Tuning a nanobody against a bacterial dTTP/UTP pyrophosphatase

The nanobody covers a patch of bacterial dTTP/UTP pyrophosphatase formed by two helical stretches and a neighbouring loop, where isoleucines lie among lysines and glutamates. Nothing here is measured: structures and binding outcomes alike are computed.

Target sequence: MKIILASESKRRKDLLEKINLKFDVVNSLFDENSININHKNPEKYCSYLAFKKAEKISEKYQGCLVIGSDTIVYHKNKIIGKPKNKEDAIKQLTILSNSQHIVYTAVHIINKNLKINECFIDSTYVTFNKLNNKDIEYYIDNYQPYDKAGSYGIQDWSSVFVKKIDGCFYNVVGFPLPKFYKLLHKILLKNN

Starting nanobody: QWQLVESGGGLVQAGGSLRLSCTASGFTDDDYVLGWYRQTAGNEREWVALISDDGSAYYADSVKGRFTISRDNAKNTVYLQMNSLKPEDTAVYYCTAYGDDDDDDYQKYWGQGTPVTVSS

This is the structural model for those sequences.
């Protein structure tokens, strides 16, 4: 069964390669900005975006196992998106400083021919140390975290911002490999 | 309802100094990032400085070493001390607040602006 990752994310591609998964990458062609943001239920929002990323590609490739995914940062009842510029990144890291936030990643797996429509969400609590302004500016200037929700990528120099992680590390990176691996094997076994 | 009122703008010669202030009202929480932007005619607003609620300050490269941002949380007031002013600093200066507000995203609020003119 051919597997397709419907994502532009290099991080998700690299993560799936870590578990030796054979797959093709296809751009989801879904415009996330076309959806009005509703911050009252971050899990439903995240799951809906993961579904929408996989849905169009699954209609085109109906014999394939299509994977869609979405990752959000959630803090004080608000979703924190990707920063638009340097001052927005400063604001985001300042708000996350000395505080706990939640990283949600939703995964949606669709095969139209086999009538597979599976999804799950994973959550990880991330606690930051108090961040000083020199470290924040150094990080932004040298690592340019504009493609990352919350203005940080946990695998890079921003690792020094993190006090504690409660949950899956790979979920914070952008794809919850342990839960995904279990679900994938269940799907493949059932449809063998 | 958040309101921001700027004051302290005016005409000054190059090399001179001005102190801008901005009083914020309607804020019920002290987790706000306060800041200054400026705008010249026909251009987008340009970031100048930000200050967090704990007093950590950040500056655009064009003003580092010349401008100082500070805040008085008891008065809900942010200040911008502008030293060694240049003609290029001529702009309308806007106070802004960015922080947690009810059920929306972190929102950015704007004052009405205070004009600063630096003559050569």
């Amino acid at each position: 069964m051919k597997i397709i990752l419907a994502s532009e994310s290099k991080r998700r591609k690299d993560l799936l390669e870590k578990i030796n998964l054979k797959f093709d990458v296809v751009n989801s062609l879904f415009d996330e900005n076309s959806i009005n943001i509703n911050h009252k239920n971050p899990e439903k929002y995240c799951s809906y975006l993961a579904f929408k990323k996989a849905e169009k590609i699954s209609e085109k490739y109906q014999g394939c196992l299509v994977i869609g995914s979405d990752t959000i940062v959630y803090h004080k009842n608000k979703i924190i998106g990707k920063p638009k510029n340097k001052e927005d990144a400063i604001k985001q890291l300042t708000i996350l400083s000395n505080s706990q936030h939640i990283v949600y990643t939703a995964v949606h797996i669709i095969n139209k021919n086999l009538k597979i429509n599976e999804c799950f969400i994973d959550s990880t609590y991330v606690t930051f140390n108090k961040l000083n302004n020199k470290d924040i500016e150094y990080y932004i200037d040298n690592y340019q975290p504009y493609d990352k929700a919350g203005s940080y990528g946990i695998q890079d120099w921003s690792s020094v911002f993190v006090k504690k992680i409660d949950g899956c590390f790979y979920n914070v990176v952008g794809f919850p490999l342990p839960k995904f691996y279990k679900l994938l094997h269940k799907i493949l076994l059932k449809n063998n | 309802q958040w309101q921001l009122v700027e004051s302290g703008g005016g005409l000054v010669q190059a090399g001179g100094s001005l102190r801008l202030s901005c009083t914020a009202s309607g804020f019920t929480d002290d987790d706000y990032v306060l800041g200054w932007y400026r705008q010249t005619a026909g251009n987008e607003r340009e970031w100048v400085a930000l200050i967090s609620d704990d007093g950590s300050a950040y500056y655009a490269d064009s003003v580092k070493g010349r401008f100082t941002i500070s805040r008085d949380n008891a008065k809900n007031t942010v200040y911008l001390q502008m030293n060694s002013l240049k003609p290029e600093d001529t702009a309308v200066y806007y106070c802004t607040a960015y922080g947690d507000d009810d059920d929306d995203d972190y929102q950015k609020y704007w004052g009405q602006g205070t004009p600063v003119t630096v003559s050569s």

Residues are numbered sequentially along each chain, not by an antibody scheme. Each trial alters the parent, the best design so far. All swaps are in the binder, whose binding loops are CDR1, CDR2 and CDR3.

1. Tyr98Glu replaces a CDR3 ring that rests against the target's Lys91 and Ile95. For binding, the swap is predicted to be harmful, and the parent stays. No reliable bound structure emerges, but glutamate probably gives up nonpolar contact that a charge near Lys91 cannot repay.

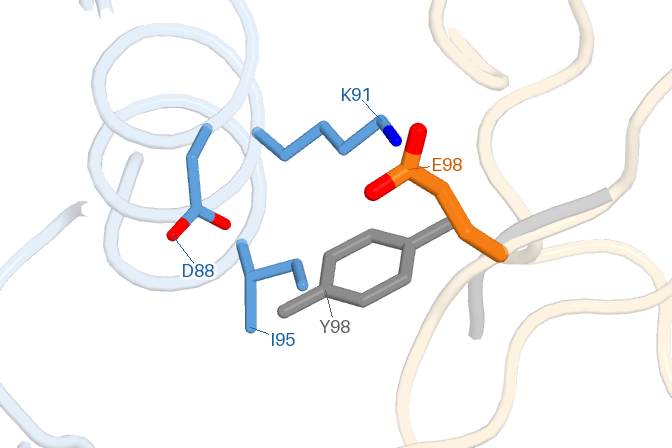
Tyr98Glu is overlaid on the parent's pose, with the old side chain gray, the new one orange and target Asp88, Lys91 and Ile95 blue. The close-ups each come from a single predicted structure, whose polar contacts are dashed; the text counts only contacts that most of the models share.

2. Tyr58Ile and Asp101Tyr come together. In CDR2, Tyr58 lies against target Ile90, Asn133 and Glu137; in CDR3, Asp101 has a backbone hydrogen bond with target Lys78. The expected effect on affinity is detrimental, so neither is kept. The variant cannot be placed with confidence, and either swap could be responsible.

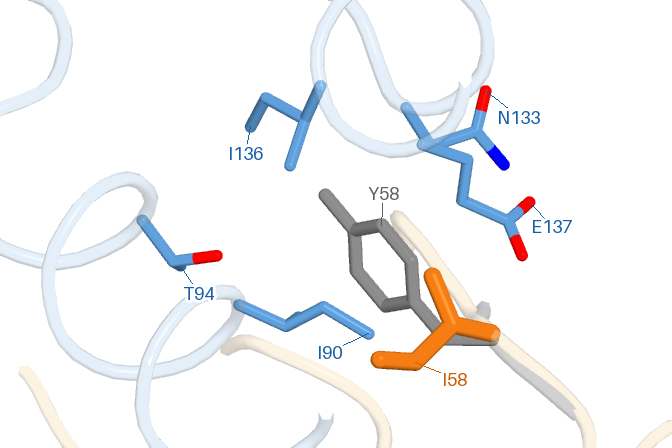
Tyr58Ile is overlaid on the parent's pose near target Ile90, Asn133 and Glu137.

3. Tyr98Leu puts an aliphatic side chain where the ring meets target Lys91 and Ile95. The modelled interface binds worse, and the starting design remains the parent. The new contacts are uncertain, but hydrophobicity alone seems insufficient to replace tyrosine in these surroundings.

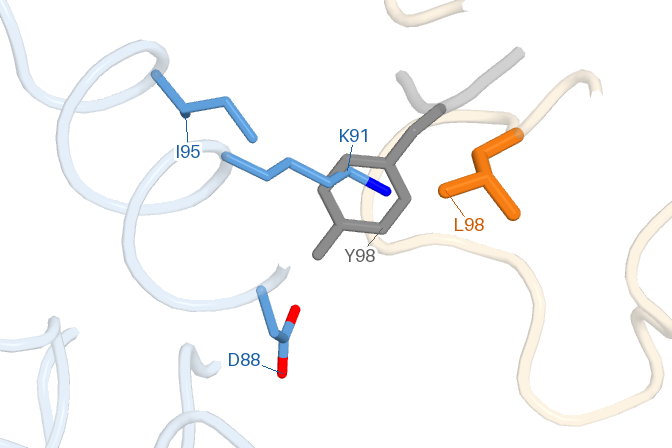
Tyr98Leu is shown with target Asp88, Lys91 and Ile95.

4. Ser56Asn changes a CDR2 residue touching target Asn133, while Lys108Glu reverses a CDR3 charge that pairs with target Glu87 but sits near target Lys91. With both adopted, the target is predicted to be held more tightly, and this becomes the parent. Asn56 still touches Asn133, and Glu108 forms a salt bridge with Lys91, although the binder's Tyr37 loses its hydrogen bond to Glu87. Turning repulsion into attraction is a plausible explanation, but neither swap is tested alone.

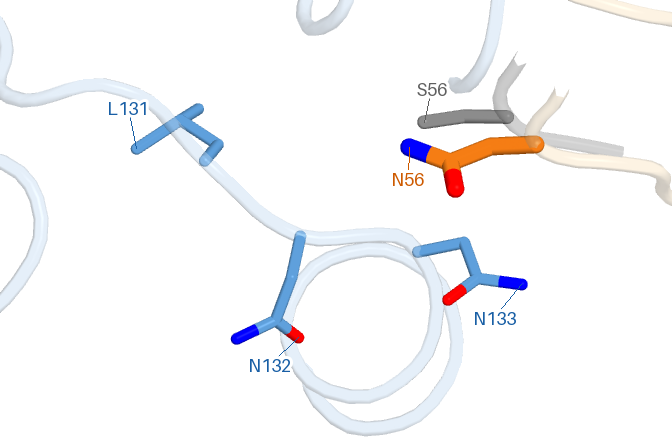
Ser56Asn is shown with target Leu131, Asn132 and Asn133.

5. Tyr58Met removes the ring lying against target Ile90, Asn133 and Glu137, and Asp105Glu lengthens a CDR3 residue that grazes target Lys78. Grafting them onto the parent greatly loosens its computed grip, and both are dropped. No dependable pose results. A flexible methionine may be a poor substitute for a broad, rigid ring.

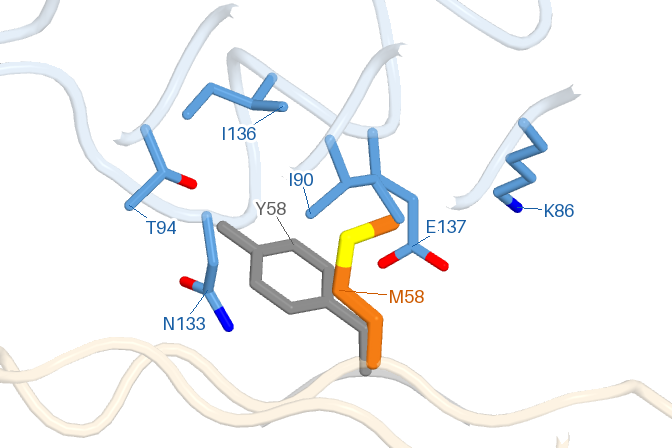
Tyr58Met is overlaid on the parent's pose near target Ile90, Asn133, Ile136 and Glu137.

6. Asp54Leu removes a CDR2 carboxylate that forms a salt bridge with target Lys130. All told, the variant is predicted to bind about as well as the parent, which is retained. Leu54 only brushes Lys130, while the binder's Asp104 gains packing and a hydrogen bond to the backbone of target His39. Either the bridge is worth little or these contacts offset its loss.

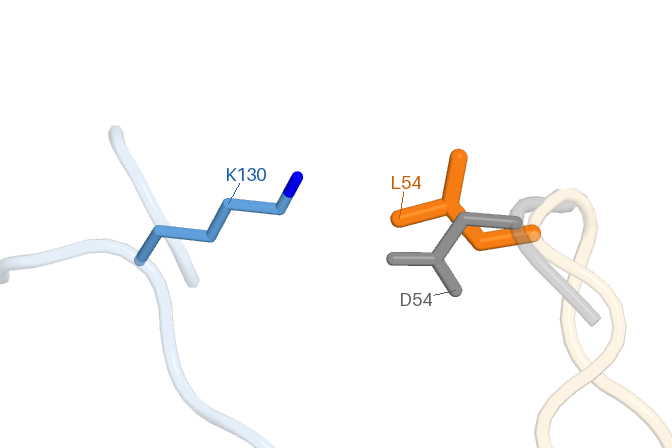
Asp54Leu is shown with target Lys130.

7. Tyr98Leu returns, now with Gly99Ile. Tyr98 leans on target Lys91 and Ile95, whereas its CDR3 neighbour Gly99 has no lasting target contact. For binding, the pair is predicted to be beneficial, and both are carried forward. Leu98 keeps the same partners, and Ile99 makes no steady contact. The binder's Tyr32 now meets Ile95 and hydrogen-bonds to target Lys76, whose salt bridge passes from binder Asp31 to Asp100. Since leucine alone fared worse in trial 3, context seems decisive: Ile99 may restrict the loop's shape, or the swaps from trial 4 may accommodate leucine.

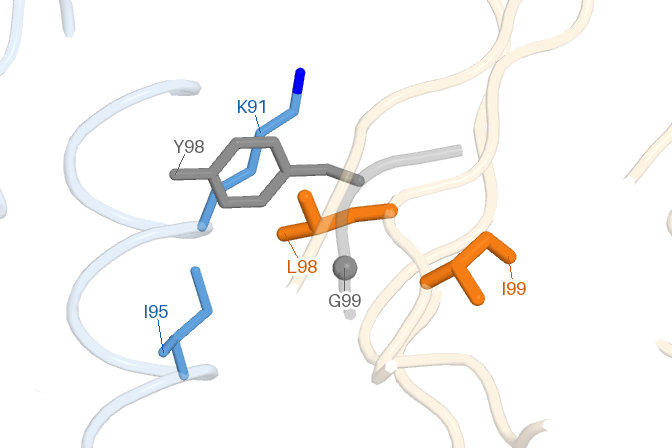
Tyr98Leu and Gly99Ile are shown with target Lys91 and Ile95.

8. Tyr58Leu and Tyr106Leu exchange two rings for leucines. Tyr58 now contacts target Ile90, Asn133 and Ile136. Tyr106, in CDR3, nestles among target Lys76, Lys78, Ile80 and Ile95, with a backbone hydrogen bond to Lys78. The expected effect on affinity is severely detrimental, and the parent stands. The bound arrangement is unresolved, but leucine may be too small to fill one or both sites.

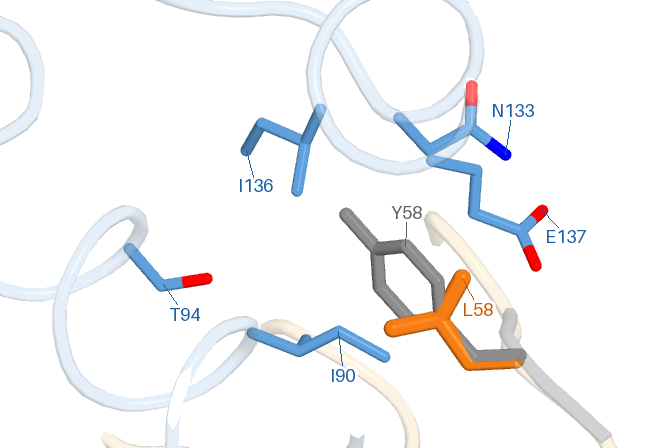
Tyr58Leu is overlaid on the parent's pose near target Ile90, Asn133 and Ile136.

9. Asp105Glu alone extends a side chain that lightly touches target Lys76, Asn77 and Lys78. The modelled interface binds much as before, and the swap is not kept. Glu105 has no persistent target contact, which suggests a peripheral position. Although the parent has changed, this points to Tyr58Met as the likelier cause of the loss in trial 5.

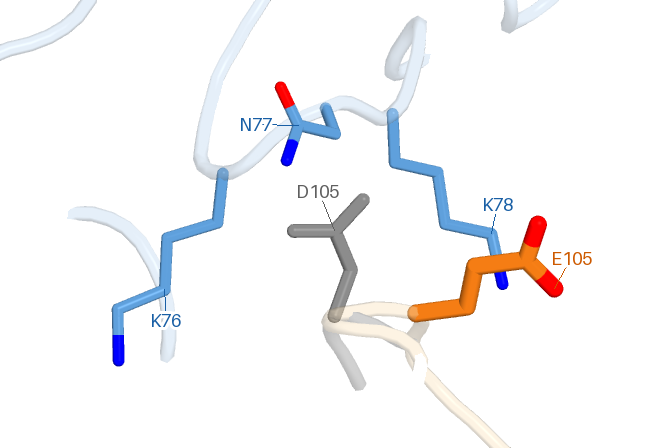
Asp105Glu is shown with target Lys76, Asn77 and Lys78.

10. Tyr58Leu is paired with Glu108Gln, removing both the ring against target Ile90, Asn133 and Ile136 and the charge paired with target Lys91. Should they be adopted, the target is expected to be held far more weakly, so both are discarded. Without a trustworthy pose, lost packing and lost charge pairing cannot be told apart.

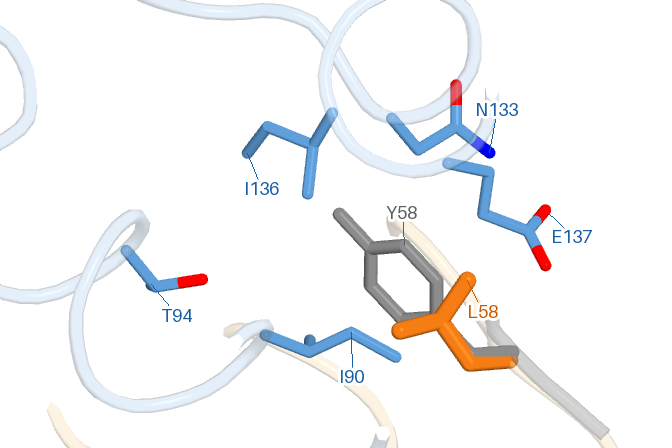
Tyr58Leu is overlaid on the parent's pose beside target Ile90, Thr94, Asn133 and Ile136.

11. Ser52Tyr enlarges a CDR2 residue that just reaches target Thr94, and Tyr106Gly deletes the side chain lying among target Lys76, Lys78, Ile80 and Ile95. Grafting these onto the parent sharply loosens its predicted grip, and neither is retained. No new contacts can be assigned. Glycine may leave a gap and slacken the loop, while Tyr52 could crowd the interface.

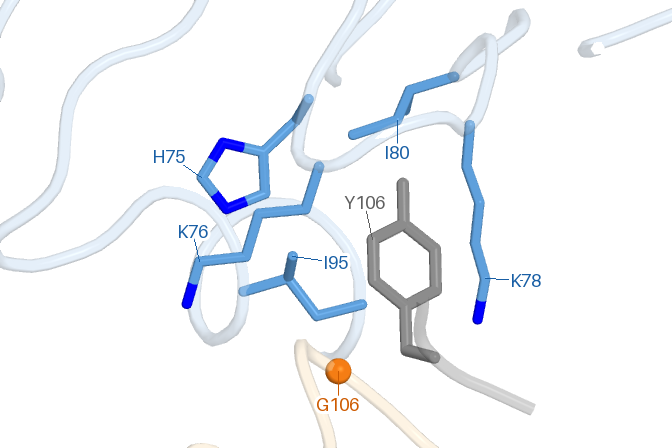
Tyr106Gly is shown with target Lys76, Lys78, Ile80 and Ile95.

12. Asp54Ile removes the salt bridge to target Lys130, and Tyr106Thr shortens the residue spanning the target's Lys76 to Ile80 loop and Ile95. All told, the variant is computed to bind far more weakly and is set aside. Its placement is uncertain. Because position 54 tolerated leucine, the missing ring is the likelier cause, though isoleucine need not behave identically.

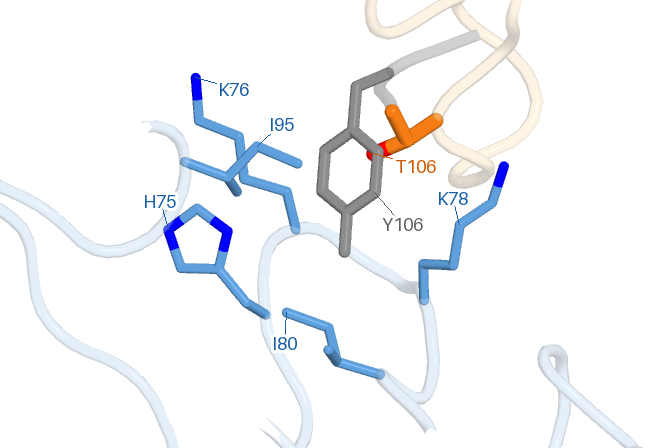
Tyr106Thr is overlaid on the parent's pose near target Lys76, Lys78, Ile80 and Ile95.

13. Asp54Gln neutralizes the partner of target Lys130, while Tyr106His offers a smaller, more polar ring to the same target loop and Ile95. For binding, the pair is predicted to be very harmful, and the parent is unchanged. Again no firm pose emerges. If position 54 is as tolerant as it seems, aromatic character alone is not enough at 106.

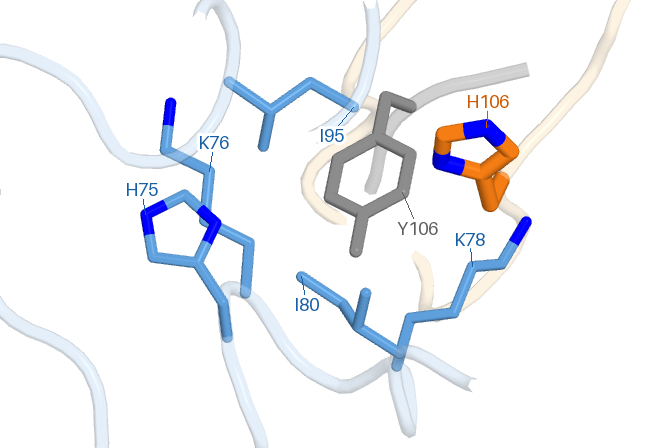
Tyr106His is overlaid on the parent's pose near target His75, Lys78, Ile80 and Ile95.

14. Leu98Ile moves the branch point of the side chain touching target Lys91 and Ile95. The expected effect on affinity is strongly detrimental, so leucine stays. There are no reliable contacts to explain this. As the residues are isomers, shape is the probable cause: branching next to the backbone may distort CDR3 or spoil its fit.

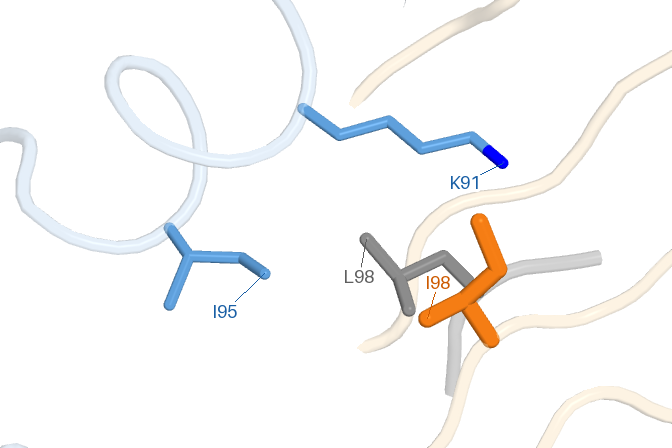
Leu98Ile is shown with target Lys91 and Ile95.

15. Val33Leu lengthens a CDR1 side chain that rests on target Thr94. The modelled interface binds better, and the swap is kept. Leu33 reaches target Lys91 as well as Thr94, and the binder's Tyr32 gains contact with Thr94, while its Leu50 leaves target Glu87 and Lys91. The longer side chain probably fills the space against this helix more snugly.

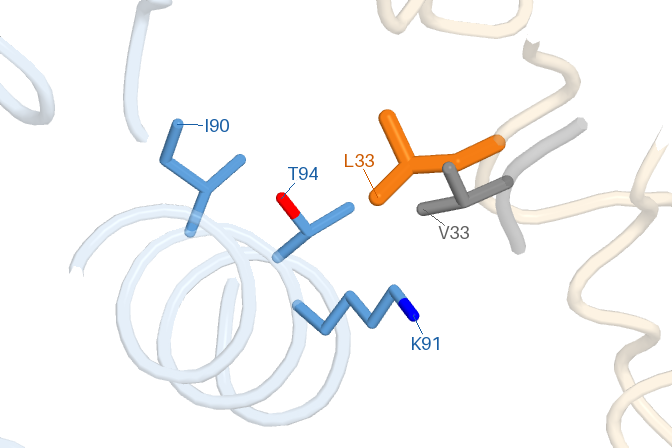
Val33Leu is shown with target Ile90, Lys91 and Thr94.

The best design comes from trial 15 and carries Val33Leu, Ser56Asn, Tyr98Leu, Gly99Ile and Lys108Glu. It is predicted to bind far better than the starting nanobody, with a confidently modelled interface.

Final nanobody: QWQLVESGGGLVQAGGSLRLSCTASGFTDDDYLLGWYRQTAGNEREWVALISDDGNAYYADSVKGRFTISRDNAKNTVYLQMNSLKPEDTAVYYCTALIDDDDDDYQEYWGQGTPVTVSS

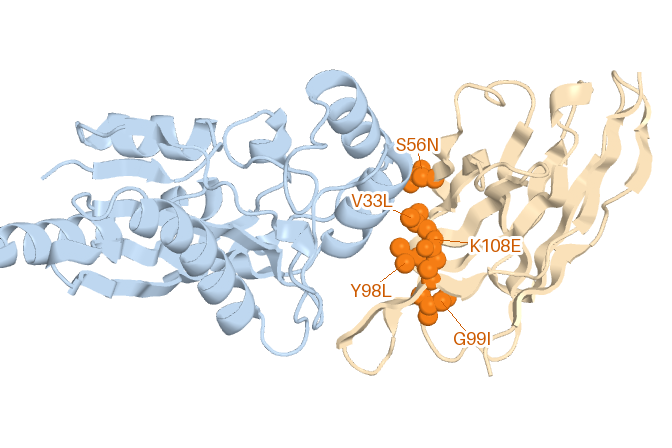
The final complex shows the target in pale blue and the binder in pale orange, with side chains that differ from the start as orange spheres.

Against this target, the predictions favor close nonpolar packing on the helix bearing Lys91, Thr94 and Ile95. The binder supplies it with leucine at 33 and at 98, though Leu98 is favored only in the company of Ile99, Asn56 and Glu108. They also favor tyrosine at 58, against target Ile90, Asn133 and Ile136, and at 106, between the target's loop and Ile95. Every variant lacking either ring fares worse, although each carries a second swap.

Around this core, the favored design meets the target's lysines with acidic side chains: Glu108 with Lys91, Asp100 with Lys76 and Asp105 with Lys78. Not every acid appears critical, since leucine at 54 and glutamate at 105 change little. The predictions argue against shrinking Tyr58 or Tyr106, against glutamate or isoleucine at 98 and, more tentatively, against giving up the negative charge at 108.